Student: The target is a DUF2846 domain-containing protein from Pelomonas saccharophila: MESEAKQFVARPDVLTLYIVRSRWRDLVYRVAVSIDDGQPIQTVPNSFVRIRLSPGEHQVVLQWKDVRQVIIVRGATGSIAFLELAGSTGLFHTEYGWANVSDVDAKRKITAAHLIADLDSPT

The starting nanobody, numbered sequentially, is: EVQLVESGGGLVQTGGSLRLSCTASGSLSSILAMGWYRQVPGTQYELVAGILGSGDTRYEDSVKGRFTISRDNAKNTLYLQMNSLKPEDTGMYYCAGLWRLLPDASWGQGTQVTVSS

Here is the predicted structure of the unmutated complex.
């Protein structure tokens, strides 16, 4: 299941979305993700989620503290999309947001991480 | 809210060992993650070692091979075994944890580790 997910095999009838949270430093921060108004998935460091979605446009929401950040993911059937949750540390606080990540870097980070959710439909 | 209480710090010579303990008021079987942070004078807090509810562990590179994080769920206690201590390990060590059903992380008050040359 996890090892199959790490083969990054596309399904011909869906858009597959991977979301990875790689950094351990922010271990104690509750960072959640939700798709298309679905239930939030609580993330932990060194983890990833896989979500199979209908083709087209989907709203992906990052929630931490009282901050929400939204990104739009689009794709056709048979495609794979990658998103990364990334923190940055300012002088006085840590901030979380969506980061640009190449497919190669995303796959590397996901391979080192653990599957915490595997959803087979939007929401 | 879960309370965390650290103990086991102190003064030790270079090359010595210490075992830090962090006793929780809640069950460790329901954590998302726990870890030990340290604040070295003049720096930000850094994660020294972490453990996930899955049992996966991670160590900061400078402590790898010398420190071991572990937990005893029966005693609701997280441990950090620190071997081959160096003066650069000196700092205030904090236990922190995030529980599955609680919105915020819990932090202990810290325990001082001082490594003399």
């Amino acid at each position: 299941m996890e090892s199959e997910a790490k083969q990054f095999v596309a399904r011909p009838d869906v858009l597959t979305l991977y979301i990875v949270r790689s950094r351990w430093r922010d271990l104690v921060y509750r960072v959640a993700v939700s798709i298309d108004d679905g239930q939030p998935i609580q993330t932990v460091p060194n983890s990833f989620v896989r979500i199979r979605l209908s083709p087209g446009e989907h709203q992906v929401v990052l929630q931490w503290k009282d901050v929400r950040q939204v990104i739009i993911v689009r794709g056709a059937t048979g495609s794979i999309a990658f998103l990364e949750l990334a923190g940055s540390t300012g002088l006085f606080h840590t901030e979380y947001g969506w980061a640009n990540v190449s497919d190669v870097d995303a796959k590397r980070k996901i391979t080192a991480a653990h599957l915490i959710a595997d959803l087979d439909s939007p929401t | 809210e879960v309370q965390l209480v650290e103990s086991g710090g102190g003064l030790v010579q270079t090359g010595g060992s210490l075992r830090l303990s962090c006793t929780a008021s809640g069950s460790l079987s329901s954590i998302l993650a726990m870890g030990w942070y340290r604040q070295v004078p003049g720096t930000q807090y850094e994660l020294v070692a972490g453990i996930l509810g899955s049992g996966d562990t991670r160590y900061e590179d400078s402590v790898k091979g010398r420190f071991t994080i572990s937990r005893d769920n029966a005693k609701n206690t997280l441990y950090l075994q620190m071997n081959s201590l160096k003066p650069e390990d000196t700092g205030m060590y904090y236990c922190a944890g995030l529980w599955r059903l609680l919105p915020d992380a819990s932090w202990g008050q810290g325990t001082q580790v001082t490594v003399s040359s």

Tutor: All the structures and binding effects here come from computation, not measurement.

Student: Does the first candidate, with the binder swap D56Y, raise binding?

Tutor: It doesn't; predicted binding is flat. In CDR2, D56 hydrogen-bonds to the target's H114 and rests against it. Tyrosine keeps the packing but drops the bond, so its ring may simply compensate for that loss. The starting sequence remains the working design.

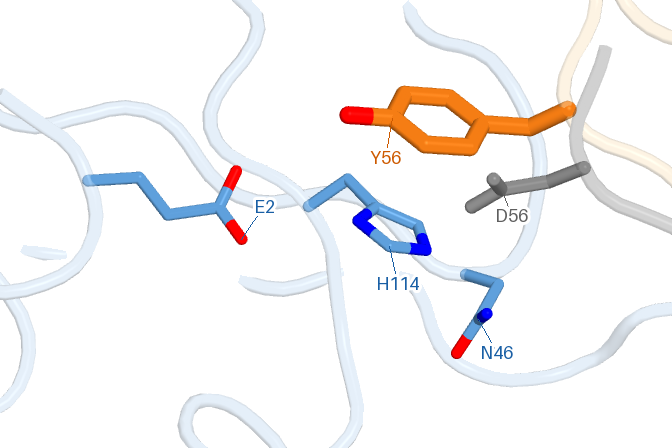
D56Y, with the old side chain gray, the new one orange, and target residues E2, N46 and H114 blue. The close-ups each come from a single predicted structure, whose polar contacts are dashed; some don't hold up in repeat predictions, and the text doesn't count them.

Student: Does the L32Q candidate gain or lose affinity?

Tutor: Neither; modelled affinity is conserved. L32 in CDR1 lies against the target's V44. Glutamine preserves that contact and hydrogen-bonds to target R30, while binder D56 and A96 pick up target W24 and V28, respectively. The new bond may only repay the cost of taking an amide out of water. Leucine stays.

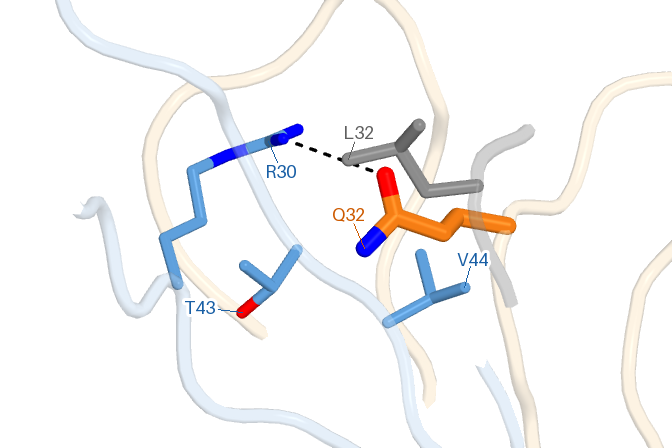
L32Q beside target residues R30, T43 and V44.

Student: Could R58H boost binding?

Tutor: Yes, a large boost is predicted. Both side chains at this CDR2 position pack against the target's W24, and a compact ring may suit that indole better than a long, charged arginine. Elsewhere, binder framework residue Q44 gains a hydrogen bond to the backbone of target G90 and contact with target L91, so the cause need not be local. R58H joins the working design.

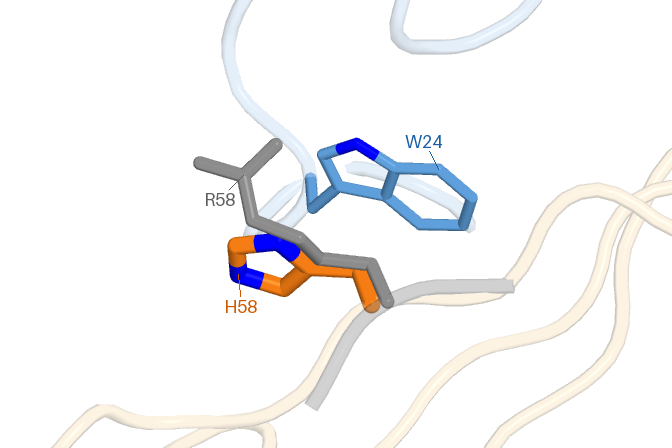
R58H beside target residue W24.

Student: Does D56N make this a better binder?

Tutor: No, it's predicted to be no different. Asparagine keeps the hydrogen bond to target H114 but loses aspartate's packing against target W24 and H114, and binder Q44 leaves target L91. The negative charge seems dispensable, but the swap isn't kept.

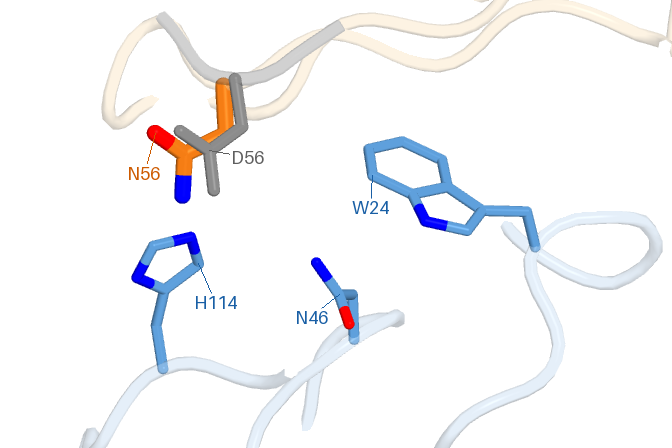
D56N with target residues W24, N46 and H114.

Student: Does G50V raise binding?

Tutor: It doesn't; it lowers predicted binding sharply. G50 in CDR2 only grazes the target's W24 and L27, and the valine candidate has no reliable modelled placement. There may be no room for a side chain here, so glycine stays.

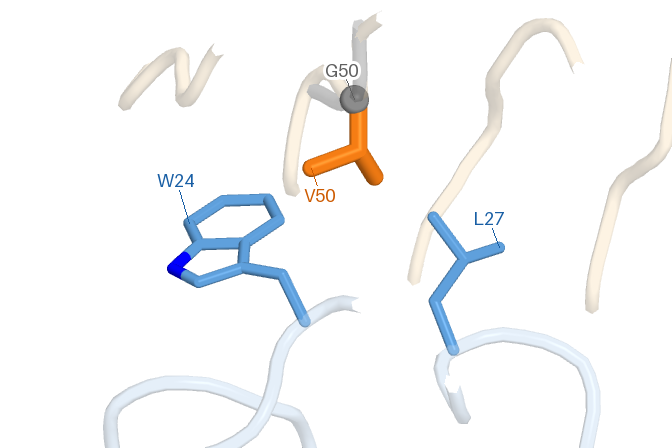
G50V laid onto the working design's pose, with target W24 and L27.

Student: Does T57D gain or lose affinity against the working design?

Tutor: Neither; computed affinity holds. Threonine and aspartate both sit just within reach of target W24, so this CDR2 position probably contributes little. Binder Q44 loses its packing with target L91, and binder D56 with target H114, at no evident cost. Threonine stays.

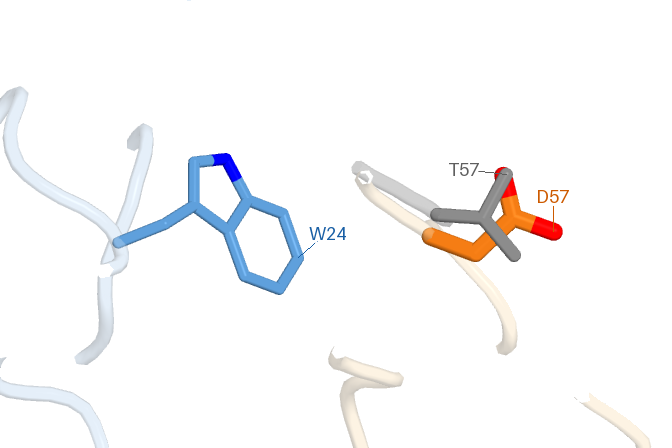
T57D near target residue W24.

Student: Could L32A strengthen binding?

Tutor: No, it is expected to reduce it. Alanine hardly reaches the target's V44, and binder Q44 loses its bond to the backbone of target G90. Since leucine and glutamine both cover V44 and fare alike, length may matter more here than polarity. Leucine is retained.

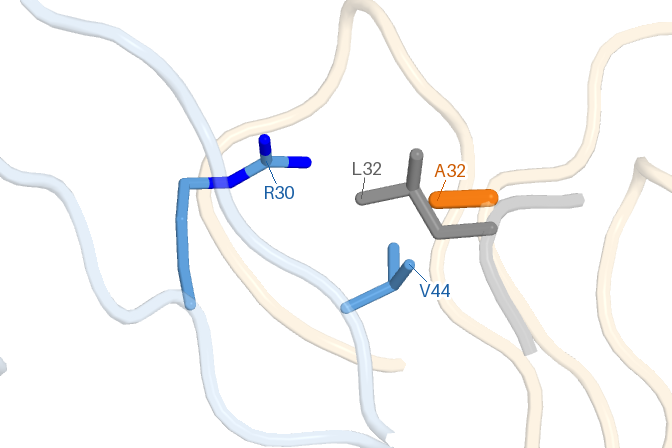
L32A with target residues R30 and V44.

Student: Does L52F make a better binder?

Tutor: No, a far worse one in the prediction. L52 in CDR2 nestles against target W24 and P45. Phenylalanine keeps W24 but trades P45 for target L27 and N46. Binder E60 gains a salt bridge to target R25, while binder Q44 loses its bond to target G90 and binder D56 its packing with target H114. The ring may force a poorer overall fit, and it isn't kept.

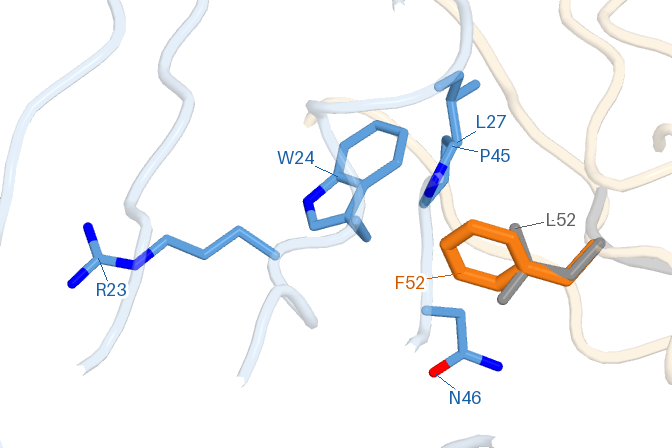
L52F with the old binder laid onto the new pose, near target W24, L27, P45 and N46.

Student: Does L52W raise binding?

Tutor: It doesn't; computed binding falls steeply. No dependable arrangement of the complex emerges, so there are no new contacts to interpret. Tryptophan is plausibly too bulky for leucine's place against target W24 and P45. The working design is unchanged.

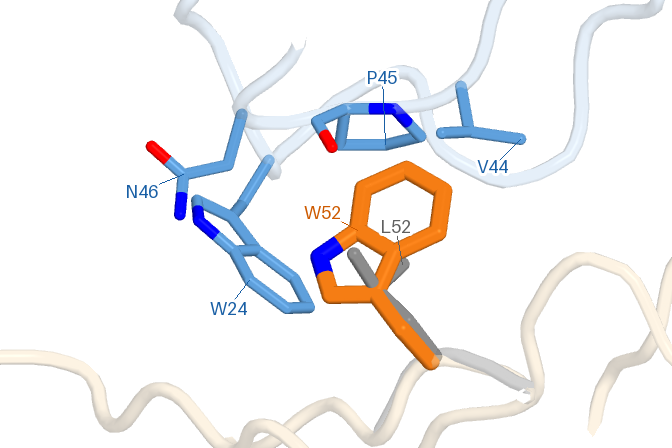
L52W laid onto the working design's pose, with target W24, V44, P45 and N46.

Student: Does the L102V candidate gain or lose affinity?

Tutor: Neither; predicted affinity is conserved. This CDR3 residue hydrogen-bonds to target R30 through its own backbone, which valine offers just as leucine does. That probably explains the indifference, and leucine stays.

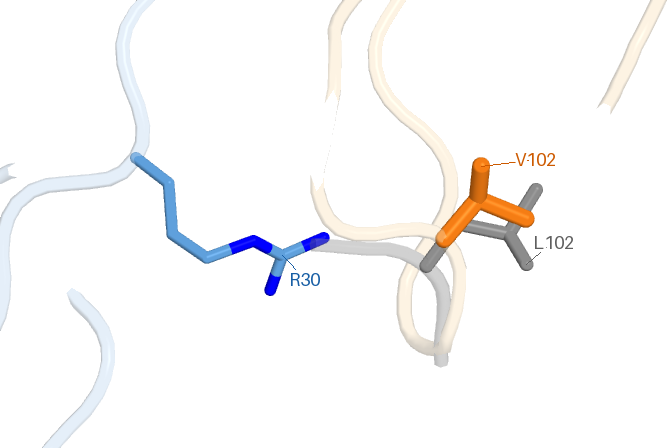
L102V beside target residue R30.

Student: Could D56Y boost binding now that the binder carries H58?

Tutor: Yes, modelled binding improves. Tyrosine gives up aspartate's contact with target W24, but this time it both packs against target H114 and hydrogen-bonds to it. Binder Q44 also gains a hydrogen bond to target R25 while leaving target L91. The same swap was neutral alongside binder R58, so its value appears to depend on that neighbour. D56Y enters the working design.

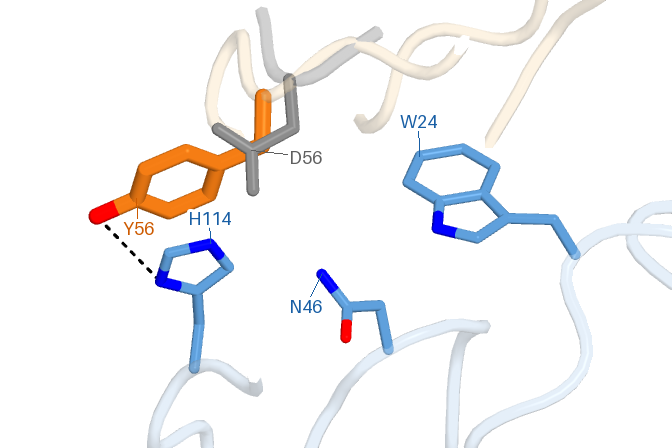
D56Y with target residues W24, N46 and H114.

Student: Does L52A make this a better binder?

Tutor: No, it's predicted to be much worse. In the working design, L52 spans target W24, V44 and P45, whereas alanine merely brushes W24. Shrinking the side chain probably leaves that hydrophobic patch unfilled, so leucine stays.

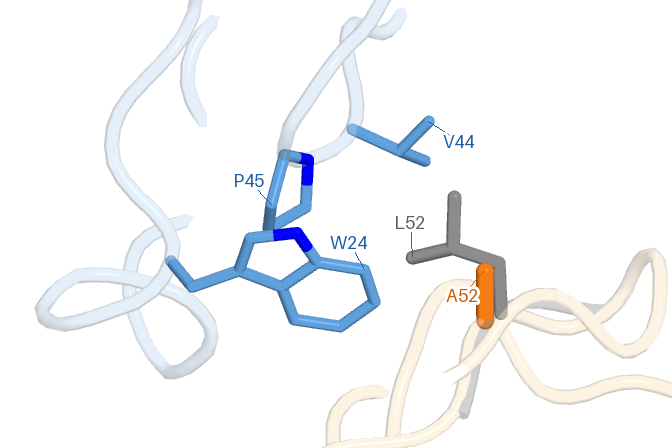
L52A with target residues W24, V44 and P45.

Student: Does G50E raise binding?

Tutor: It doesn't; predicted binding drops greatly, and the candidate can't be placed on the target with confidence. Glutamate would bring bulk and charge next to target W24 and L27. Uncharged valine fares badly too, so crowding is the simpler inference. Glycine remains.

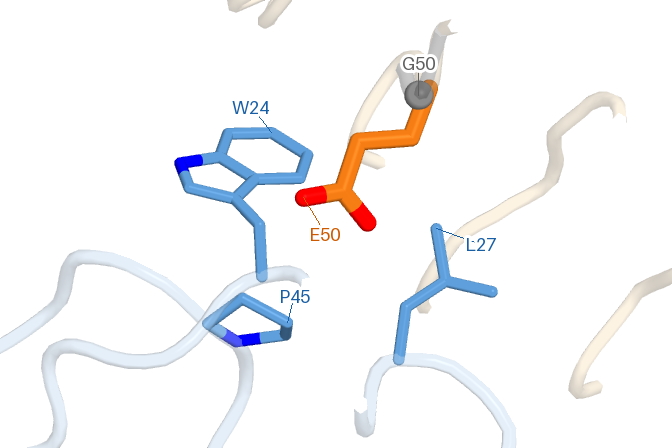
G50E laid onto the working design's pose, with target W24, L27 and P45.

Student: Does L98V gain or lose affinity?

Tutor: Neither; expected affinity is about the same. L98 in CDR3 leans on target R30. Valine keeps that contact and adds target V28, so a smaller aliphatic group seems sufficient, though the swap isn't carried forward.

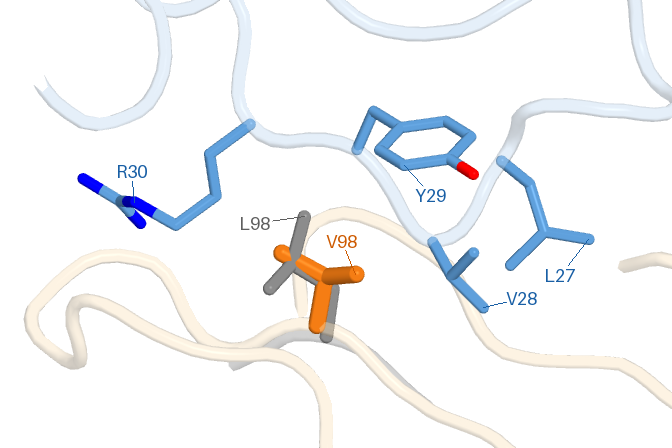
L98V with target residues L27, V28, Y29 and R30.

Student: Could L98W strengthen binding?

Tutor: No, a large reduction is predicted. Tryptophan touches target V28 and Y29 as well as R30, but binder L32 loses its hold on target V44. The big ring may wedge the neighbouring surfaces apart even as it adds contacts of its own. Leucine stays.

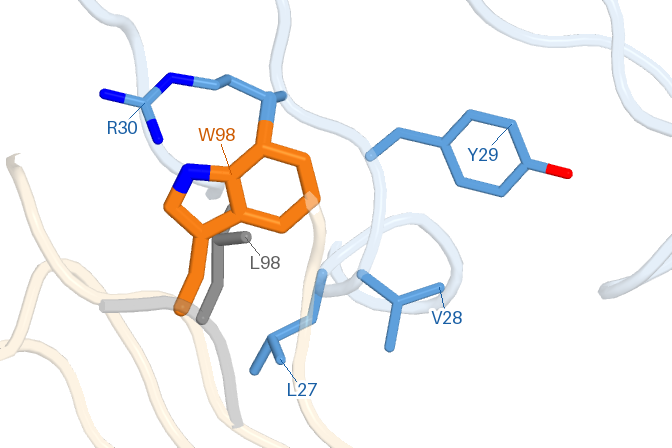
L98W with target residues L27, V28, Y29 and R30.

Student: Does Y56T make a better binder?

Tutor: No, a worse one, as modelled. Threonine settles against target W24 and loses both the packing and the hydrogen bond with target H114. Aspartate, asparagine and tyrosine all reach H114 in some way, which suggests it is this position's useful partner. Tyrosine is retained.

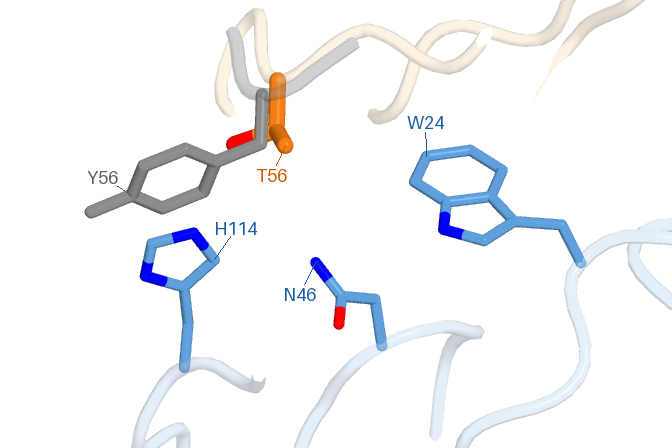
Y56T with target residues W24, N46 and H114.

Student: Does L102S raise binding?

Tutor: It doesn't; computed binding is flat. Small, polar serine preserves the backbone hydrogen bond to target R30, so leucine's hydrophobic bulk appears unnecessary. The working design stays as it is.

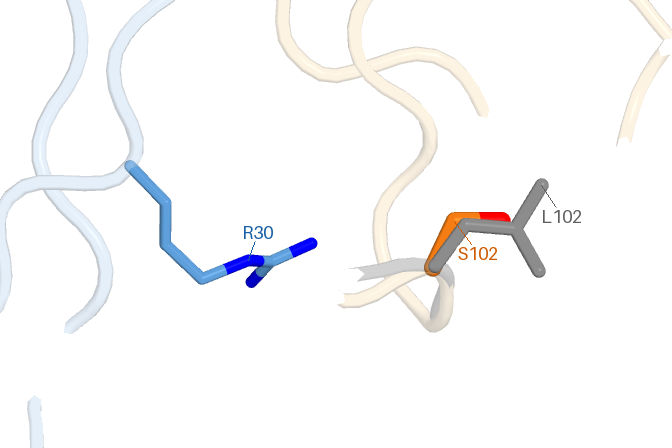
L102S beside target residue R30.

Student: Does the L102T candidate gain or lose affinity?

Tutor: Neither; predicted affinity holds. Threonine is branched like valine and carries a hydroxyl like serine, and the same main-chain bond to target R30 persists. This swap isn't adopted either.

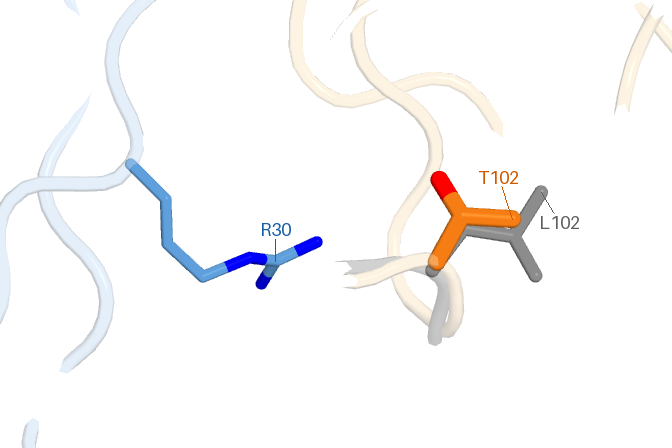
L102T beside target residue R30.

Student: Could L52V boost binding?

Tutor: No, binding is expected to stay level. Valine loses target P45 but still covers target W24 and V44. Considering alanine and the two aromatics, a medium-sized aliphatic side chain seems to fit best. Leucine stays.

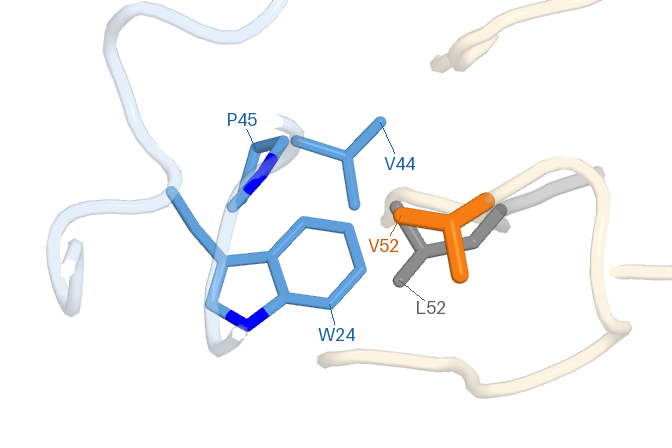
L52V with target residues W24, V44 and P45.

Student: Which design is best overall?

Tutor: The one carrying R58H and D56Y. It is predicted to bind far better than the start, with moderate confidence in its modelled interface: EVQLVESGGGLVQTGGSLRLSCTASGSLSSILAMGWYRQVPGTQYELVAGILGSGYTHYEDSVKGRFTISRDNAKNTLYLQMNSLKPEDTGMYYCAGLWRLLPDASWGQGTQVTVSS

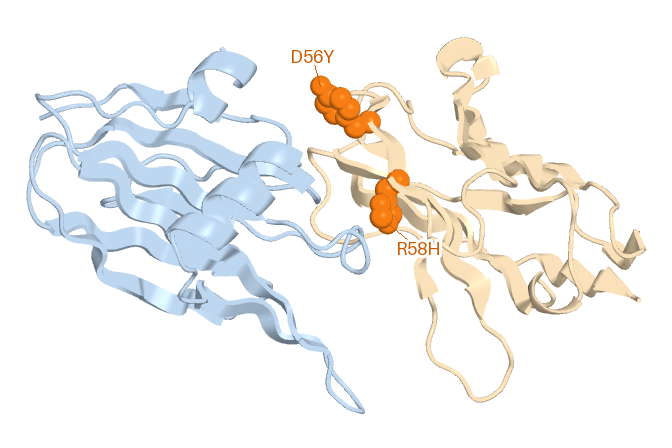
The whole final complex, with the target pale blue, the binder pale orange, and binder H58 and Y56 as orange spheres.

Student: What does this target want from a binder?

Tutor: The predictions favor close packing around the target loop from W24 to R30. Binder L47, L52 and H58 meet target W24; binder A33, Y37 and L47 cover target L27; and binder Y37, A105 and W107 cover target V28. The binder's Y37 and Q44 hydrogen-bond to target R25, and its backbone at W99, R100 and L102 holds target R30. Many of these positions are never swapped, so their preferences are unknown.

Among the binder positions that are varied, the predictions favor histidine at 58 and, with it, tyrosine at 56 reaching target H114. They also favor glycine at 50, leucine or valine at 52 and 98, and enough length at 32 to reach target V44. Positions 57 and 102 tolerate the swaps tried. The predictions argue against added bulk at 50, aromatics at 52, tryptophan at 98, alanine at 32 or 52, and threonine in place of tyrosine at 56.